A surface made of loops and short stretches of strand poses a mixed chemical problem. A binder must cover scattered nonpolar groups, here including two prolines and a tryptophan, while accommodating the charged side chains and backbone groups between them. The site in this case lay on the ATPase subunit of a bacterial phosphoribosylaminoimidazole carboxylase, an enzyme of purine biosynthesis.

Target sequence: MADITVKNLFDGIPESLAEEKIDGLLETSAFRVERIVSRGQASPPGYWYDQEEQEWVLLLSGSAGLKFFGQDALTILKPGDSLLIPAHARHRVEWTDPAQDTVWLAFFFSG

Starting minibinder, 73 residues: DEDFEEWLRRAREEEERRVRQMNAHGIGDYELVDEYEVEIDGYPYYAFVYRRRDDDGEAPRFARYVAWRRRRR

Here is the predicted structure of the unmutated complex.
């Protein structure tokens, strides 16, 4: 019998954040949900994500610049912005604002 | 295999590009004001320190940490 509890995605953020904090929130056979907290982290030099899963991501606070392989324009995210990253769409995080927490909610699923 | 000096040169170039991108998109008016090596929880990092360009001398500094990849074997 599961308890029904309220959770806040802005809780539990460490004062020191050397690497992004990734917390699994929910996982089923169909999808998983993560909270990701960034504070200035960006993709390492030369690194591109190339994921087996599709990812729907929502930015709840902060700001980020994403770059998709083969596109010149930078994709800028502000609070409330969301996008679907298709499987195998190569991308990287160019920056996240170092002056504030960037909180992401990400849904991962397979077609 | 990239040695530390080559890695650092590239990391600095990317960091300056990152600052320019953020400033150009109105995210901040940041400048890089320091850098240092640090070990956090037993892992080596390089830190880049940011500050808003037009703040007085009391504005907070913000560090961004980058893991040194050549030290992971």

The binder met the site with a helix, a loop and three strands. A script chose the changes, and each mutant was made from and compared with the current lead, initially the starting design. All structures and outcomes described here were predicted by computation, and none was measured.

## Mutant 1: His25 and Arg64

The binder's His25 was changed to Met and Arg64 to Tyr. His25, on the helix, had rested against target Ile76, while Arg64, on the third strand, had lain against target Gly40 and hydrogen-bonded to its backbone. When binding was modelled, the result was a large loss relative to the current lead.

The mutant could not be placed reliably on the target, so neither the cause nor the responsible change could be identified.

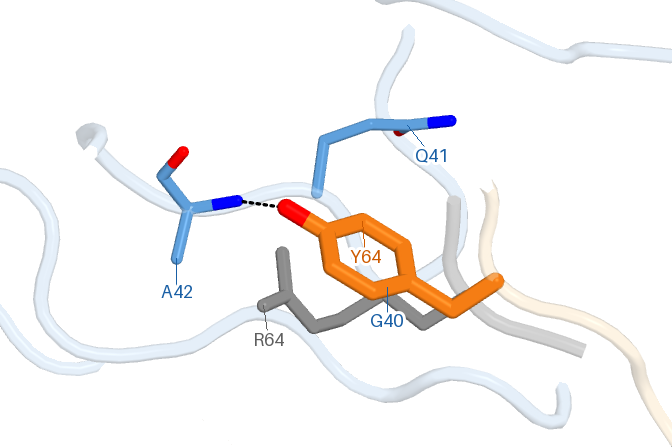
Arg64 to Tyr near target Gly40, Gln41 and Ala42, with the old side chain gray, the new one orange and target residues blue. Only one of the repeated predictions is pictured each time, with dashes for its possible hydrogen bonds; the text follows the consensus of the predictions, so the two can differ.

## Mutant 2: Arg18 and Met22

On the binder's helix, Arg18 was changed to Lys and Met22 to Tyr. Both had touched target Trp95; the arginine had also hydrogen-bonded to the backbone of target Glu94, and the methionine had reached target Pro98. Together the changes sharply decreased predicted affinity.

No dependable bound structure emerged. Lysine keeps the charge but has fewer hydrogen-bond donors, and tyrosine is bulkier and stiffer than methionine, so either might have spoiled the fit around the tryptophan.

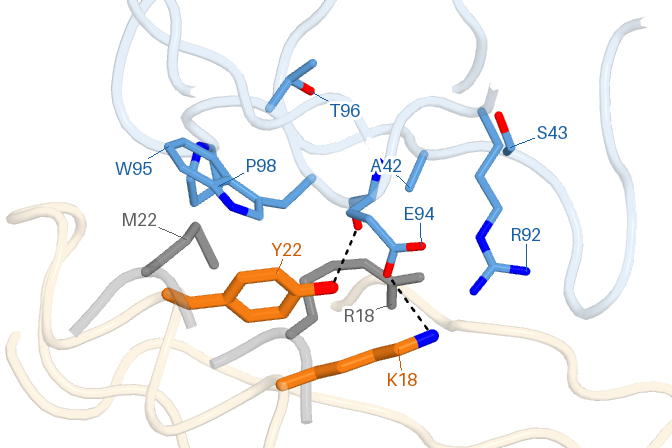
Arg18 to Lys and Met22 to Tyr near target Glu94, Trp95 and Pro98.

## Mutant 3: Met22 and Tyr50

Met22 to Tyr was next paired with Tyr50 to Glu, on the binder's second strand. Both original residues had contacted target Pro98, and the methionine also Trp95. For binding to the target, the prediction was strongly unfavorable.

The binder's position was uncertain. A stiff ring on one side of the proline and a carboxylate on the other may have disrupted its nonpolar covering.

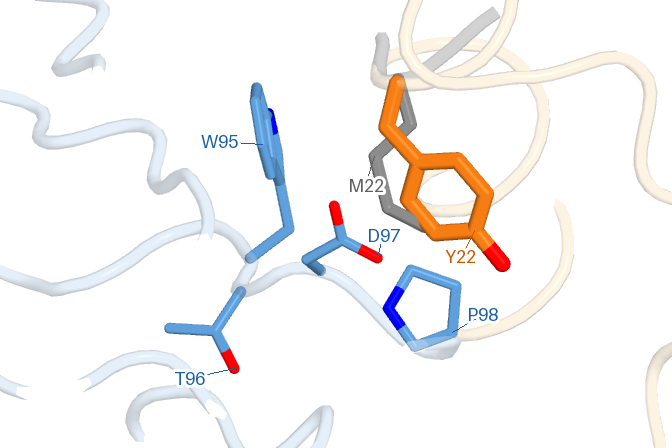
Met22 to Tyr beside target Trp95 through Pro98.

## Mutant 4: Met22 and Arg69

Binder Met22, which spanned target Trp95 and Pro98, was changed to Val, and Arg69, a loop residue without a lasting target contact, to Tyr. Computed binding fell far below that of the current lead.

The model settled on no clear arrangement. Valine may have been too short where tyrosine had been too bulky, although position 22 was never changed alone.

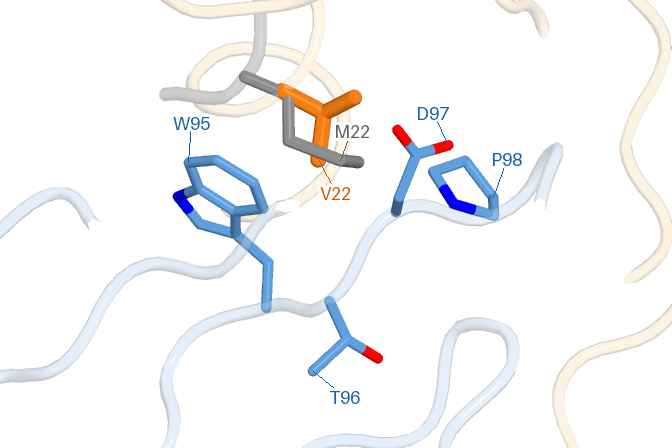
Met22 to Val beside target Trp95 through Pro98.

## Mutant 5: Tyr50 and Arg52

On the binder's second strand, Tyr50 was changed to Gln and Arg52 to Leu. The tyrosine had leaned on target Pro98, and the arginine had only grazed target Ala99. The changes decreased expected affinity.

Gln50 still met the proline, while Leu52 made no persistent contact. Binder Arg18 gained a hydrogen bond to the backbone of target Ser43, but binder Tyr45 lost its contact with target Ala18, and binder Arg64 its hydrogen bond to target Gly40. These distant effects suggested that the sheet had shifted.

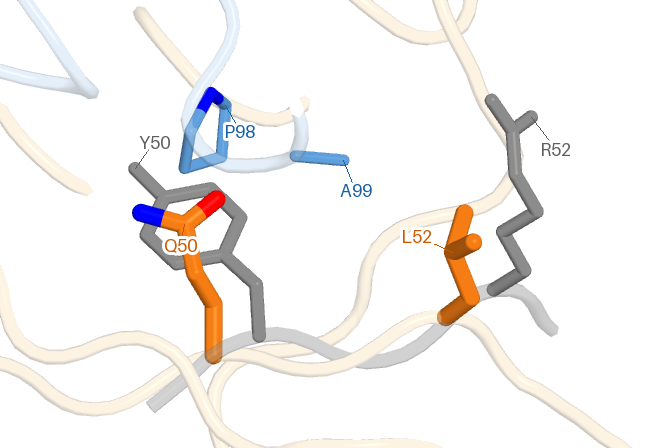
Tyr50 to Gln and Arg52 to Leu near target Pro98 and Ala99.

## Mutant 6: His25 and Tyr65

Binder His25, adjoining target Ile76, was changed to Leu, and binder Tyr65, adjoining target Ala18, to Phe. The predicted effect on binding was unfavorable.

Both changes put more hydrophobic groups beside nonpolar partners, which often helps. The modelled complex was too uncertain to show why it did not help here.

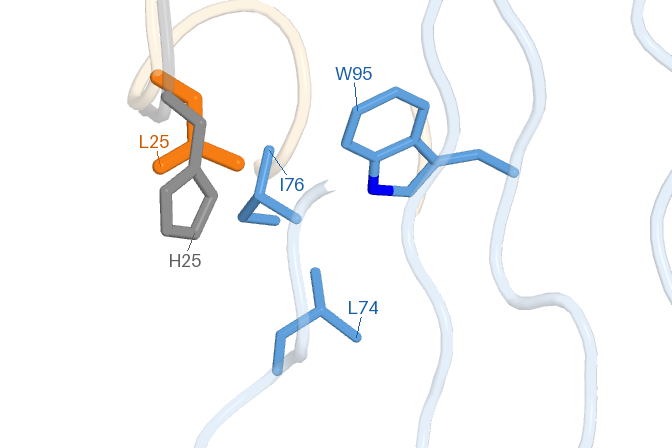
His25 to Leu near target Leu74, Ile76 and Trp95.

## Mutant 7: His25 and Tyr45

Binder His25 and Tyr45 were each changed to Ile. The histidine had touched target Ile76, and the tyrosine had covered target Ala18 and Glu19, hydrogen-bonding to the latter. Modelling of binding gave a large loss against the current lead.

No trustworthy placement was found. Isoleucine could not have supplied the tyrosine's hydrogen bond, and a sizeable nonpolar residue at position 25 had again accompanied a loss, so either change could have contributed.

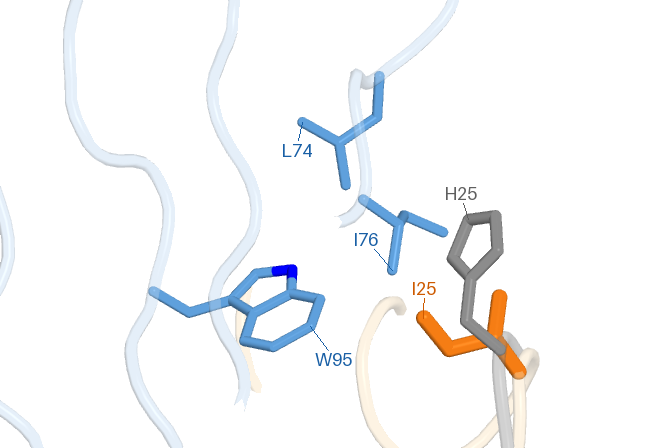
His25 to Ile near target Leu74, Ile76 and Trp95.

## Mutant 8: Phe62 and Ala67

On the binder's third strand, Phe62 was changed to Val and Ala67 to Pro. The phenylalanine had contacted target Ala99, and the alanine had just brushed target Glu19. The changes left predicted affinity about the same and were not kept.

Val62 touched target Pro98 and Ala99, Pro67 remained marginal, and binder Tyr30 settled against target Asp97. An aromatic ring at position 62 appeared dispensable, at least in this pairing.

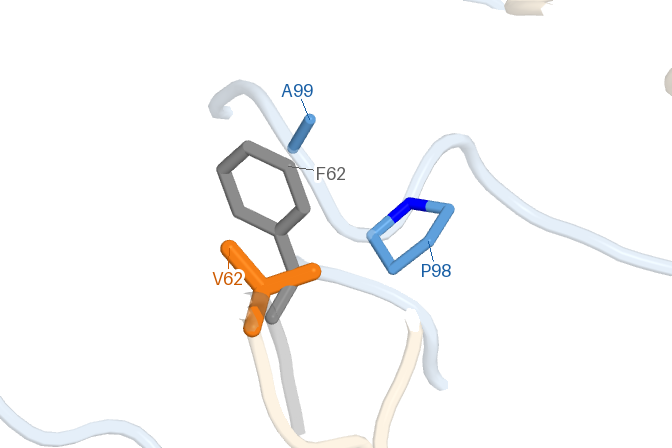
Phe62 to Val near target Pro98 and Ala99.

## Mutant 9: Arg18 and Ala67

Binder Arg18, which engaged target Trp95 and the Glu94 backbone, was changed to Trp, and binder Ala67, at the fringe of target Glu19, to Lys. The computed effect on binding was highly unfavorable.

The new contacts could not be assigned with confidence. A rigid indole, like the earlier lysine, probably could not reproduce arginine's combination of reach and hydrogen bonding, though Lys67 may also have mattered.

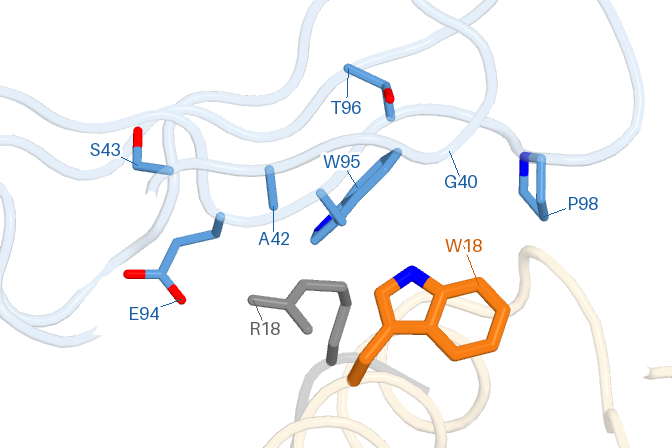
Arg18 to Trp near target Ser43, Glu94 and Trp95.

## Mutant 10: Ala11 and His25

On the binder's helix, Ala11, which had no stable target contact, was changed to Asn, and His25, the neighbor of target Ile76, to Ala. Modelled binding showed a gain, and this mutant became the current lead.

Asn11 lay against target Pro45, while Ala25 only skimmed target Ile76 and Trp95. Binder Arg18 added a hydrogen bond to the backbone of target Ser43, although binder Glu14 came near the like charge of target Glu94. The new proline contact may have helped, or a small residue at position 25 may have let the helix seat as Met, Leu and Ile had not.

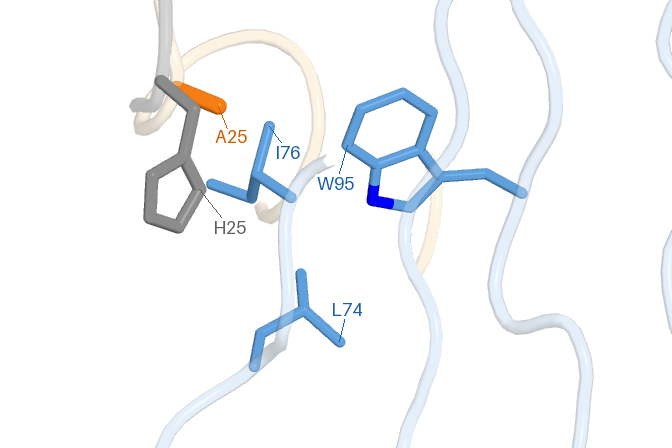
His25 to Ala near target Leu74, Ile76 and Trp95.

## Mutant 11: Glu14 and Phe62

Binder Glu14 was changed to Gln and Phe62 to Asn. The glutamate had touched target Pro45 and formed a salt bridge with target Arg92, close to target Glu94; the phenylalanine had covered target Pro98 and Ala99. The changes greatly decreased predicted affinity.

The bound geometry was unresolved. Any relief of repulsion was presumably outweighed by loss of the salt bridge, by a polar amide facing a nonpolar patch, or by both.

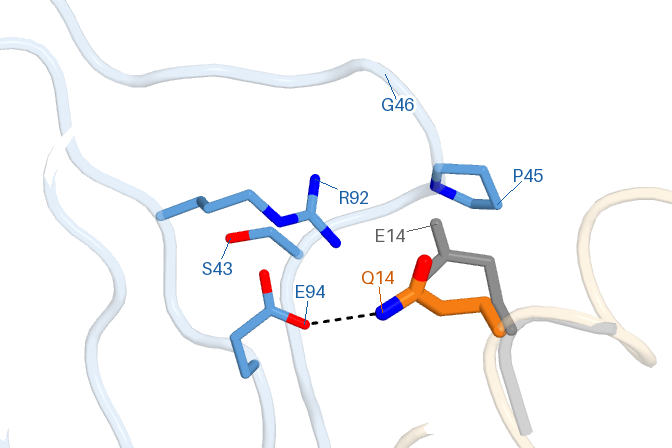
Glu14 to Gln near target Pro45, Arg92 and Glu94.

## Mutant 12: Glu14 and Phe62

Binder Glu14, the partner of target Arg92 and Pro45, was now changed to His, and binder Phe62, over target Pro98 and Ala99, to Leu. The prediction for binding was unfavorable.

His14 kept the Pro45 contact and hydrogen-bonded to Arg92, Leu62 retained both neighbors, and binder Arg64 gained a hydrogen bond to the backbone of target Ala42. With the packing preserved, loss of the salt bridge was a plausible cause.

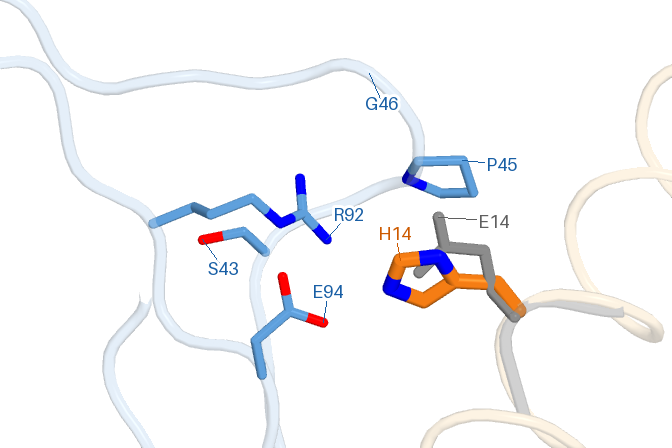
Glu14 to His near target Pro45, Arg92 and Glu94.

## Mutant 13: Tyr45 and Arg52

Binder Tyr45 was changed to Arg and Arg52 to Phe. The tyrosine had lain across target Ala18 and Glu19, hydrogen-bonded to the glutamate, while the arginine had scarcely reached target Ala99. When binding was computed, the result was a large loss relative to the current lead.

Arg45 formed a salt bridge with Glu19 but gave up the ring's packing, and Phe52 stayed peripheral. An ion pair, probably exposed to water, seemed a poor substitute for that close fit.

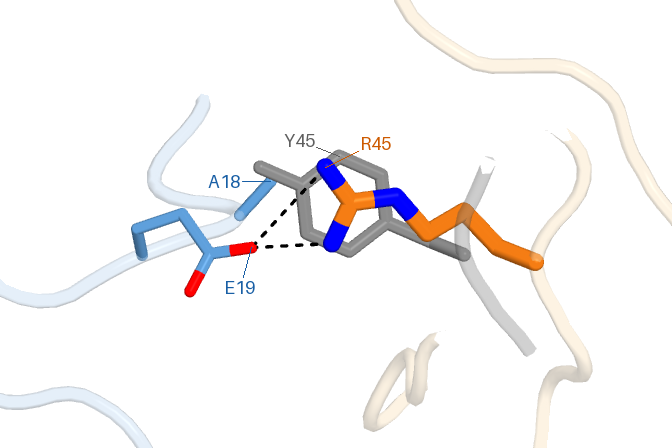
Tyr45 to Arg near target Ala18 and Glu19.

## Mutant 14: Met22 and Phe62

Binder Met22 and Phe62 were each changed to Tyr. They had shared target Pro98, the first also touching target Trp95 and the second Ala99. The changes steeply decreased expected affinity.

No reliable complex was obtained. Tyr22 had now accompanied a large loss with three different partner changes, strengthening the inference that this space suited a slender, flexible chain.

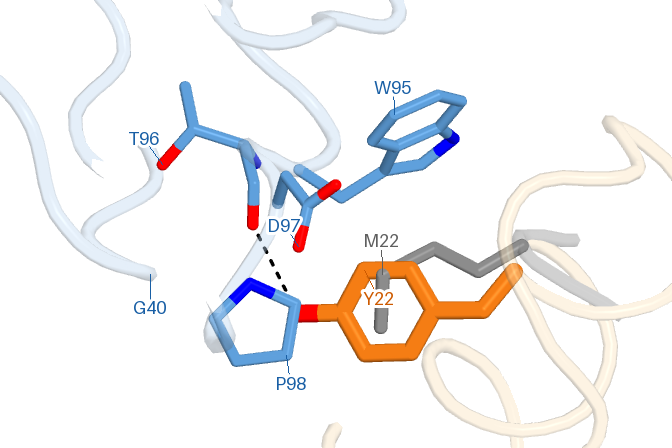
Met22 to Tyr near target Gly40, Trp95 and Pro98.

## Mutant 15: Arg17 and Arg64

Binder Arg17 was changed to Lys and Arg64 to Leu. The first had formed a salt bridge with target Glu94, near the like charge of target Arg92; the second had touched target Gly40 and Gln41 and hydrogen-bonded to the glycine backbone. Essentially no effect on binding was predicted, and the current lead stood.

Lys17 kept the salt bridge, and Leu64 kept both packing contacts. The hydrogen bond was apparently dispensable, unless reduced repulsion at position 17 had offset its loss.

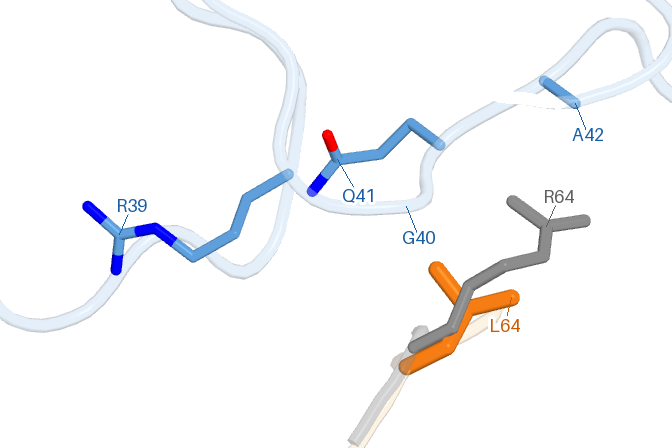
Arg64 to Leu beside target Arg39 through Ala42.

## Mutant 16: Gln21 and Ile40

Binder Gln21, against target Leu74 and Trp95, was changed to Tyr, as was binder Ile40, which met target Ala18 from the first strand. Modelled binding fell far short of the current lead.

The mutant had no well-defined position on the target. Crowding by either ring was possible, but there were no dependable contacts to confirm it.

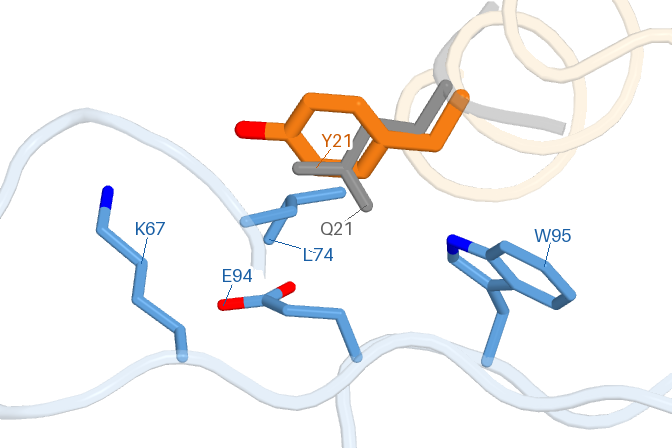
Gln21 to Tyr near target Leu74, Glu94 and Trp95.

## Mutant 17: Arg10 and Arg64

Binder Arg10, in faint contact with target Pro45, was changed to Leu, and binder Arg64, lying along target Gly40 and Gln41 with its backbone hydrogen bond, to Val. The changes greatly increased predicted affinity, and both were carried forward.

Leu10 rested on Pro45, while Val64 touched Gly40 and target Pro98. Replacing two flexible, charged side chains with nonpolar ones probably buried these surfaces at less cost in desolvation and lost motion. Compact valine may also have fitted better than Leu or Tyr at position 64, but the credit could not be divided.

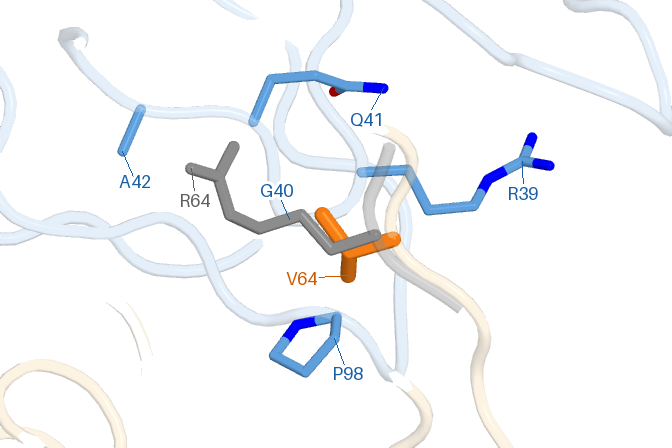
Arg64 to Val near target Gly40, Gln41 and Pro98.

## Mutant 18: Gln21 and Phe62

Binder Gln21 was changed to Asn and Phe62 to Ala. In the current lead, the glutamine had hydrogen-bonded to target Glu94 and touched Trp95, and the phenylalanine had covered target Pro98 and Ala99. The computed effect on binding was unfavorable.

Asn21 met only target Leu74, and Ala62 only Pro98. Both side chains were apparently too short to maintain the earlier contacts.

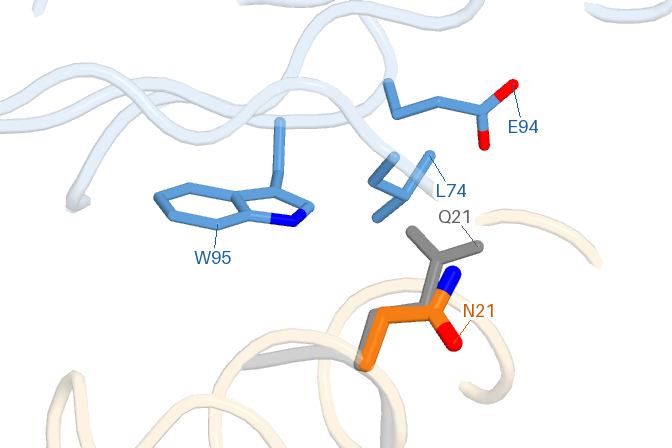
Gln21 to Asn near target Leu74, Glu94 and Trp95.

## Mutant 19: Tyr65 and Ala67

On the binder's third strand, Tyr65, in contact with target Ala18, and Ala67, barely within reach of target Glu19, were each changed to Pro. Predicted binding showed a gain over the current lead, and both changes were kept.

Pro65 preserved the Ala18 contact, and Pro67 now sat against Glu19. The prolines may have stiffened the backbone in a shape that matched this target loop. Pro67 had brought no gain in mutant 8, so the benefit may have depended on Pro65 or on the changes adopted since.

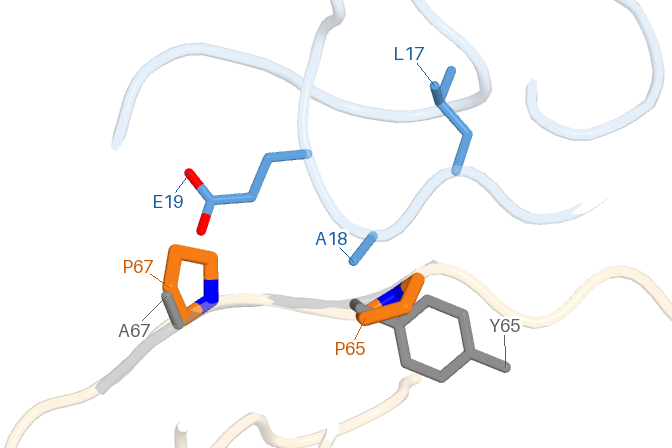
Tyr65 to Pro and Ala67 to Pro near target Leu17, Ala18 and Glu19.

## The resulting interface

Mutant 19 was the best design overall, with a confidently modelled interface and far better predicted binding than the start. It carried Arg10 to Leu, Ala11 to Asn, His25 to Ala, Arg64 to Val, Tyr65 to Pro and Ala67 to Pro.

Final sequence: DEDFEEWLRLNREEEERRVRQMNAAGIGDYELVDEYEVEIDGYPYYAFVYRRRDDDGEAPRFAVPVPWRRRRR

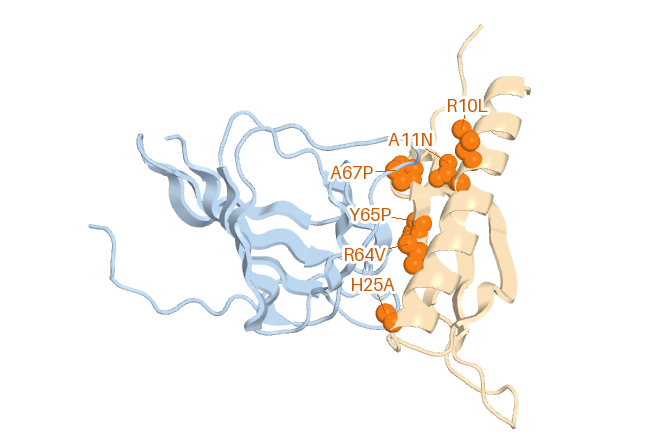
The final complex, with the target pale blue, the binder pale orange and side chains that differ from the start as orange spheres.

Because changes came in pairs, preferences at single positions remained inferences. The predictions favored close, largely nonpolar coverage of target Trp95, Pro98 and Ala99, supplied by the binder's flexible Met22, aromatic Tyr50, compact Val64 and a hydrophobic residue at position 62. Binder Ile27 and Tyr30, never varied, completed that patch, with Tyr30 hydrogen-bonding to target Asp97. Binder Leu10 and Asn11 covered target Pro45, while binder Ile40, Tyr45, Pro65 and Pro67 fitted the target loop at Ala18 and Glu19.

Among the binder's polar residues, the predictions favored matched charge and sufficient reach: Glu14 for target Arg92, a cation at position 17 and Gln21 for target Glu94, and Arg18 for target Trp95 and the backbone of target Ser43 and Glu94. They disfavored mutants with bulky rings at binder positions 18, 21, 22 or 64, shorter side chains at 18, 21 or 22, or sizeable nonpolar residues at 25. They also weighed against removing the charge at 14, placing a polar or very small residue at 62, and trading the tyrosines at 45 and 50 for charged or amide side chains.